# Mutations in a helical minibinder against a glutaredoxin domain

The target is a eukaryotic glutaredoxin domain-containing protein. The site centres on its CPYC motif, where a loop runs into a helix and presents a proline and two tyrosines, with charged and polar residues around them.

Target sequence: MALAKAKDLVANDPVCVFSKSYCPYCKQVKQLLQSLGVKFKAVELDQESDGGELQAALAEWTGQRTVPNVFIGGQHIGGCDSTVAKHKEGQLVPLLQQAKAL

Starting sequence of the 78-residue binder: QSVEQRILRVFRRIRRDFRRAGGRISLRAVARFAARYVDDFLANPRLMRLYIRFMRAIDDDDPRAQDRAMLAIIRALQ

Predicted complex (target, then binder):
């Protein structure tokens, strides 16, 4: 079931980024996390056989259809704008530390 | 040969194949394009905005919007 799979991915990885390989905002988020020294799980929805179902489940679960769709410590952070804004506001690193991703 | 000329040729081929396939986009071709060129493409804000429209048209499964977005990218690079 796509929803159960999405929840398992989020629960099992301290940082989980649902992504598409052709998406420049997804690359921007990955680059930010990499610059902070964070290891993250990237799920490339365009390369998963059930990627469409996963994306639909994420939209139903979180209200966000778009990628990147970012989770830290099981908490829904949002997309590229939300992730970058939290970083600029000094909120991203504490979330990463609480999730033990740093 | 400039990076823009390479991108132009790739999008012309992707669009040609899309139209020959009855309006079905090749996600494999788009992924190959992104793997090779997306960083260069991102360096141009106008082309980035056009590419985002193309991605949204793919996500919406909207072939007419996909065709319009590809044509807009091609025209911007000509």

All structures here are computer models, and every effect on binding is predicted from them rather than measured.

At the start, the binder's second and third helices cover target residues Y22 to Y25, with salt bridges to target K20 and K27 alongside. Each trial makes one mutation in the baseline, meaning the best design so far, and is judged against it.

## Trial 1: I to F at position 52

Binder I52, on helix 3, rests against target P24 and Y25. Replacing it with phenylalanine is expected to reduce affinity. The variant cannot be placed reliably, so it is only an inference that the rigid ring is too bulky here.

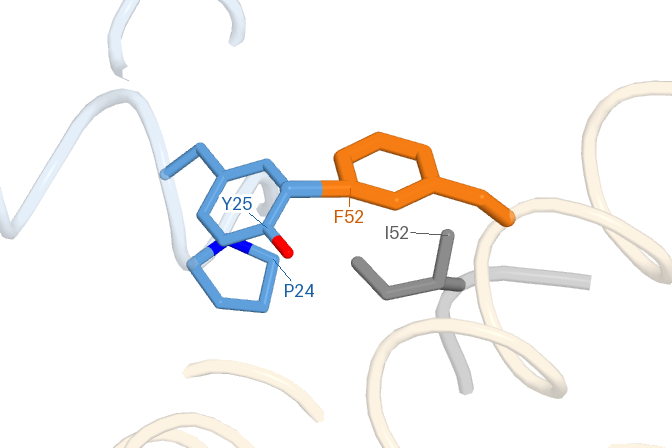
I to F at position 52, with the old side chain in gray, the new one in orange and target P24 and Y25 in blue. Dashes in these pictures mark polar contacts in a single prediction; the text follows the consensus of the predictions, so the two can differ.

## Trial 2: D to V at position 39

On helix 2, binder D39 lies against target K27 and forms a salt bridge with it. The valine variant is predicted to bind far worse. Its binding geometry is uncertain, but valine has no charge to offer the lysine, which probably matters.

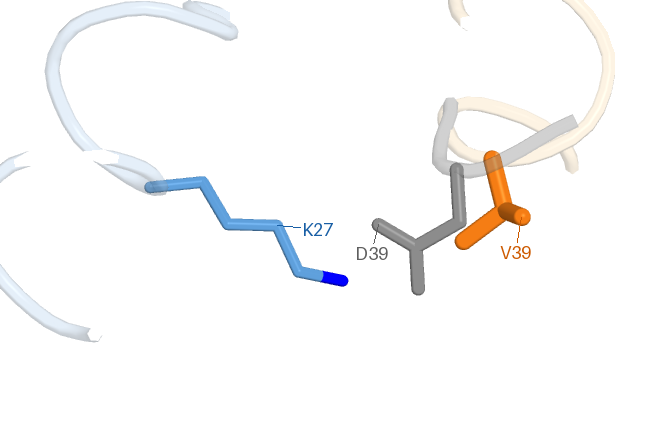
D to V at position 39 beside target K27, with the variant superimposed on the baseline pose.

## Trial 3: D to L at position 39

Leucine, closer to aspartate in shape, now replaces the same partner of target K27. This is predicted to be severely damaging. Again no dependable pose emerges, though the two trials together suggest that hydrophobic bulk cannot stand in for the carboxylate.

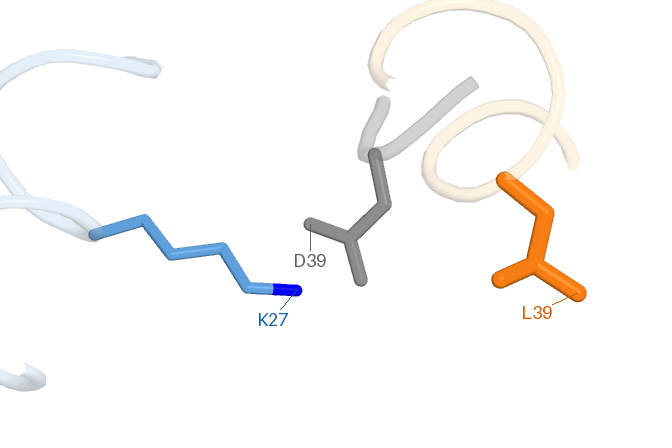
D to L at position 39 beside target K27, with the variant overlaid on the baseline pose.

## Trial 4: I to V at position 52

This mutation trims one carbon from binder I52, which contacts target P24 and Y25. It is predicted to be tolerated, with essentially no change, and the baseline keeps isoleucine. Valine only grazes Y25, so the packing it gives up seems to contribute little.

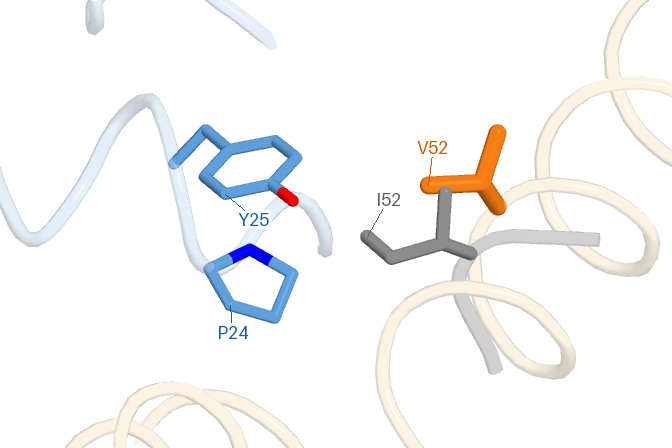
I to V at position 52, with target P24 and Y25.

## Trial 5: V to S at position 38

Binder V38, on helix 2, sits against target P24. Serine here is expected to enhance affinity greatly, and S38 enters the baseline. It touches both P24 and K27 of the target. A small polar side chain may fit better than branched valine where the proline meets the site's charged rim.

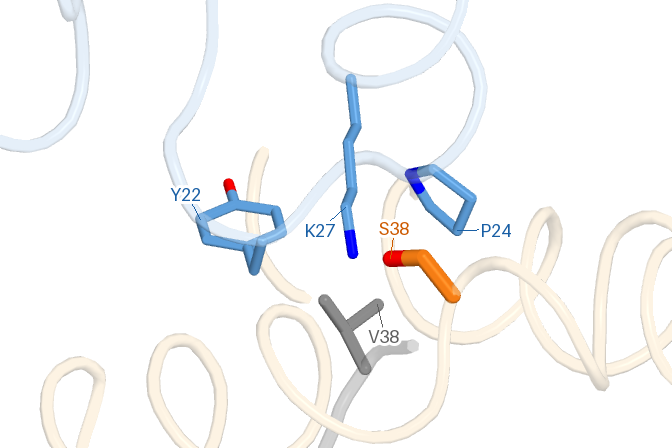
V to S at position 38, with target Y22, P24 and K27.

## Trial 6: D to N at position 59

In this baseline, binder D59 on helix 3 makes a salt bridge to target K20 and a hydrogen bond to target Y22. With asparagine, the design is predicted to bind much worse. N59 hydrogen-bonds to K20, but the ion pair and the bond to Y22 are gone. Since the side chains are nearly the same size, charge is the likely difference.

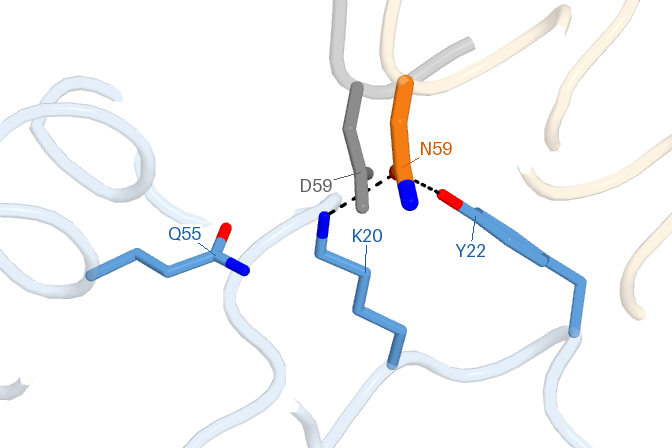
D to N at position 59, with target K20, Y22 and Q55.

## Trial 7: S to Y at position 38

Tyrosine replaces binder S38, next to target P24 and K27. The mutation is expected to reduce affinity sharply, so serine stays. Y38 contacts target Y22, C23, P24 and K27 and hydrogen-bonds to the backbone of the first two, while binder L42 loses target Y25. The ring probably gains its own contacts at the expense of the surrounding fit.

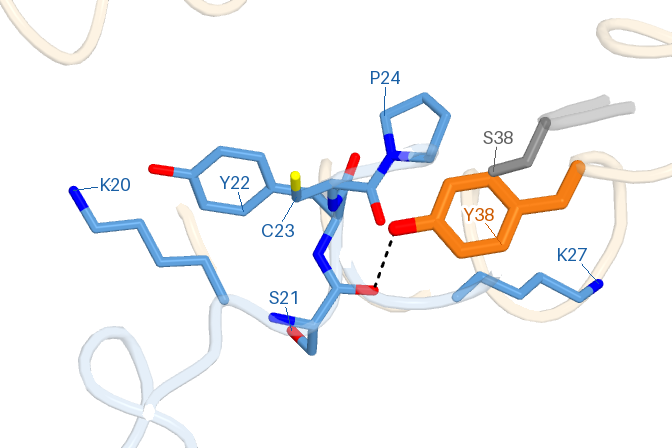
S to Y at position 38, with target K20 through P24 and K27.

## Trial 8: M to F at position 48

Binder M48, on helix 3, lies across target P24 and Y25. Phenylalanine is predicted to be highly damaging. It reaches the same residues, but binder S38 comes off P24 and binder L42 off Y25. Flexible methionine may accommodate its neighbours in a way the ring cannot.

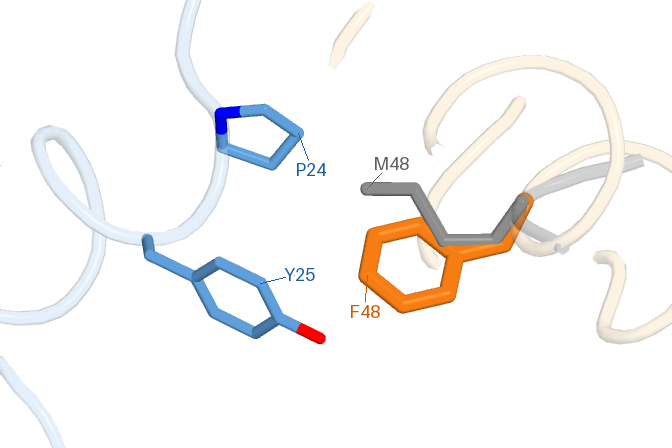
M to F at position 48 near target P24 and Y25, with the baseline binder superimposed on the variant's pose.

## Trial 9: A to R at position 31

Binder A31, on helix 2, touches target S21. The arginine variant is predicted to bind better and becomes the baseline. R31 reaches target D46, forming a salt bridge and a hydrogen bond to its backbone, which plausibly explains the gain.

Other contacts shift too. Binder D39 recovers its salt bridge to target K27, while the hydrogen bonds from the binder's A35 backbone to K27 and from binder D59 to target Y22 disappear.

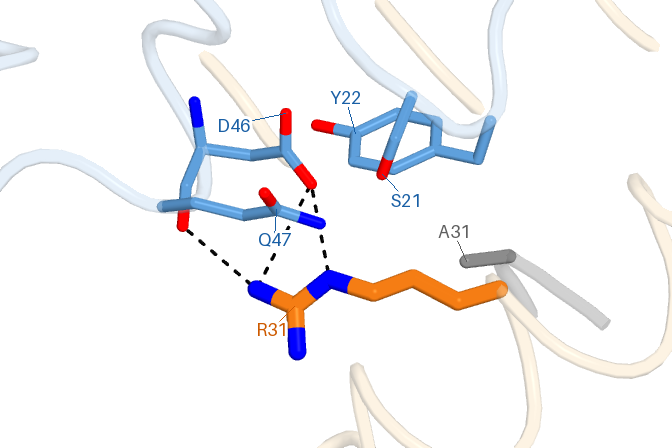
A to R at position 31, with target S21, Y22, D46 and Q47.

## Trial 10: Y to H at position 51

Binder Y51, on helix 3, leans on target P24 and hydrogen-bonds to the backbone of target Y22. Histidine is expected to reduce affinity substantially. Both interactions persist in the model, so the contacts do not explain the loss.

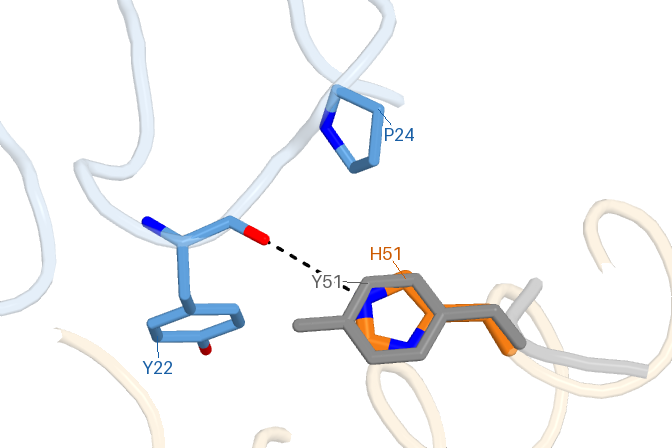
Y to H at position 51, with target Y22 and P24.

## Trial 11: R to M at position 31

Methionine, long but uncharged, replaces the binder arginine that engages target D46. The result is predicted to bind far worse. There is no trustworthy model of this complex, but losing the charge pair is a likely contributor.

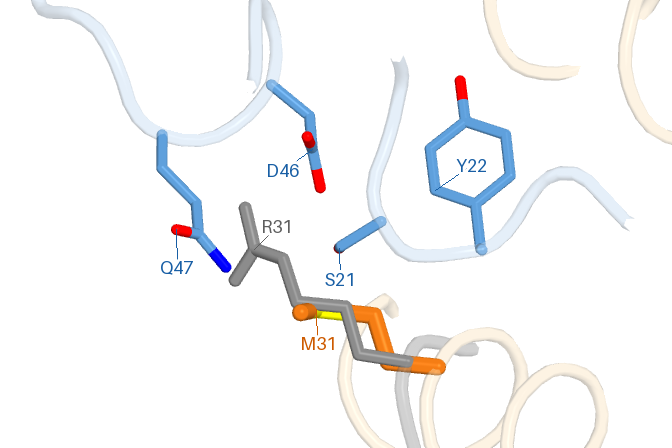
R to M at position 31, with target S21, Y22, D46 and Q47.

## Trial 12: I to L at position 52

In the current baseline, binder I52 contacts only target Y25. Changing it to leucine is predicted to be advantageous, and L52 is carried forward. Its partner is still Y25, so the contacts alone give no reason. Moving the branch point away from the backbone may suit the helix or improve the fit against the ring.

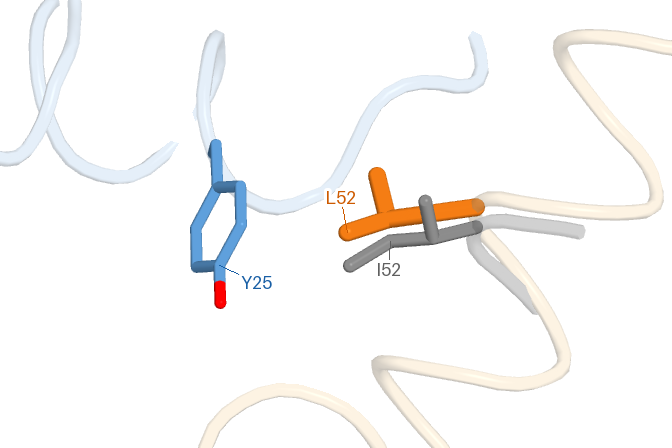
I to L at position 52, with target Y25.

## Trial 13: D to A at position 59

Binder D59 now pairs with target K20 and hydrogen-bonds to target Q55. Cutting it back to alanine is expected to reduce affinity steeply. A59 scarcely reaches K20, and as with asparagine, the missing charge is the probable cause.

The effects extend to helix 2. Binder L27 leaves target Y22, binder R31 loses its bond to the target D46 backbone, and binder D39 loses its salt bridge. New contacts from R31 to target S21 and from the binder's A35 backbone to target K27 apparently do not compensate.

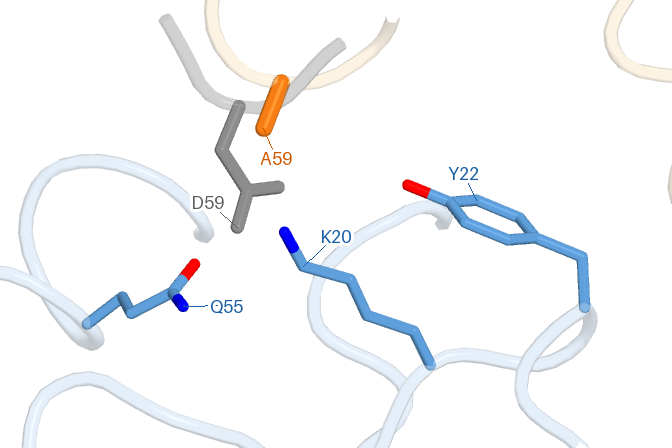
D to A at position 59, with target K20, Y22 and Q55.

## Trial 14: R to M at position 31, with L52 present

Methionine again replaces binder R31, the partner of target D46. In this background too, it is predicted to be very damaging. M31 settles against target S21 instead, while binder L27 loses target Y22 and binder D59 loses target Q55. Length without charge appears insufficient to hold D46.

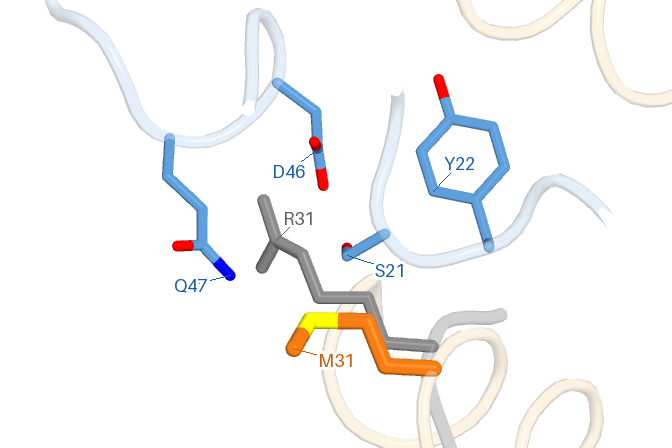
R to M at position 31 in the L52 background, with target S21, Y22, D46 and Q47.

## Trial 15: R to A at position 31

This mutation returns binder R31, bonded to target D46, to the starting alanine. The variant is predicted to bind worse. A31 touches target S21 and the binder's A35 backbone bonds to target K27, but binder D39 loses its salt bridge and binder D59 its bond to target Q55. This largely reverses trial 9, supporting a role for the link to D46.

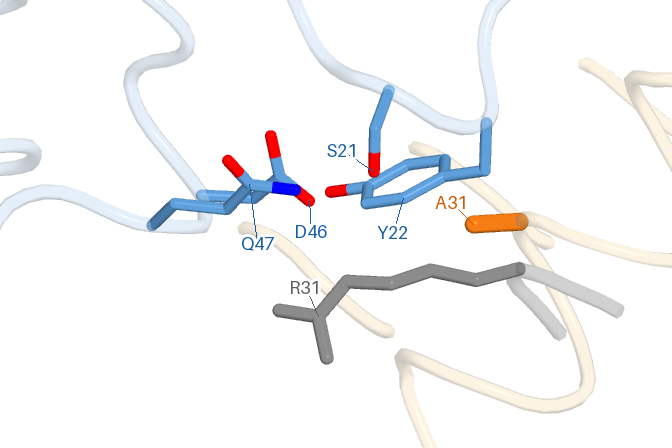
R to A at position 31, with target S21, Y22, D46 and Q47.

## Trial 16: R to S at position 31

Serine puts a short polar group in place of the binder arginine that reaches target D46. It is expected to reduce affinity, so R31 stays. S31 hydrogen-bonds to target S21, and target K27 again trades its salt bridge with binder D39 for the A35 backbone. A local hydrogen bond seems a poor substitute for the ion pair, although both small residues cost less than methionine.

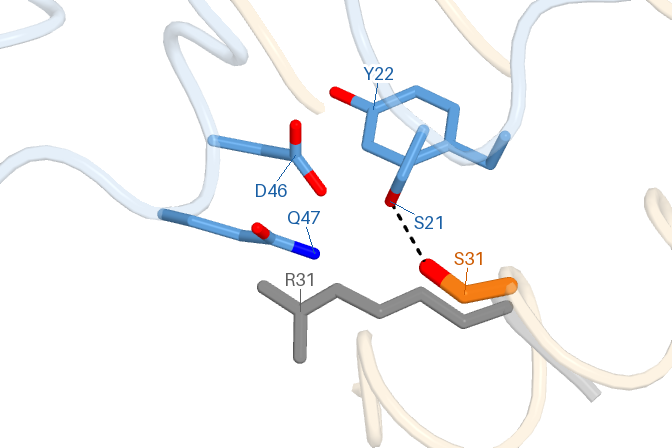
R to S at position 31, with target S21, Y22, D46 and Q47.

## What the predictions favor

The best design combines V to S at position 38, A to R at position 31 and I to L at position 52. It is predicted to bind far better than the start, and its interface is modelled with confidence.

Final sequence: QSVEQRILRVFRRIRRDFRRAGGRISLRAVRRFAARYSDDFLANPRLMRLYLRFMRAIDDDDPRAQDRAMLAIIRALQ

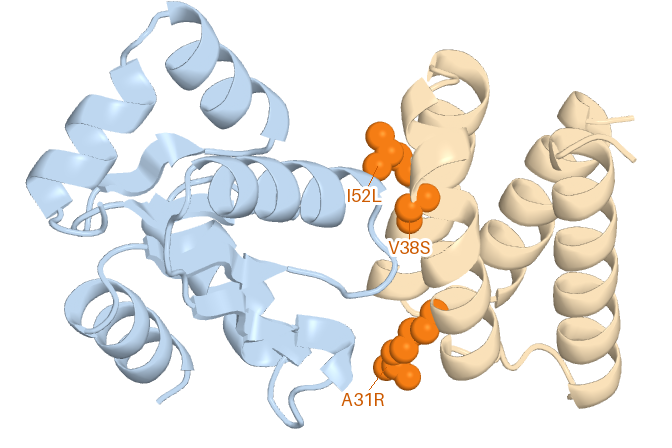
The final complex, with the target in pale blue, the binder in pale orange and the side chains that differ from the start as orange spheres.

The predictions favor a closely fitted, mostly hydrophobic cover over target Y22 to Y25. Binder L27, V30, A34, M55 and I58 surround Y22, and binder L42 meets P24, Y25 and Q28, although no trial tests these positions. Among the binder residues tried, the preference is for small serine at 38, flexible methionine at 48, tyrosine at 51 and an aliphatic side chain, preferably leucine, at 52.

Around that core, the models favor complementary charges: binder R31 for target D46, binder D39 for target K27 and binder D59 for target K20. They argue against neutralizing any of these three, putting histidine at 51, or placing aromatic rings at 38, 48 or 52.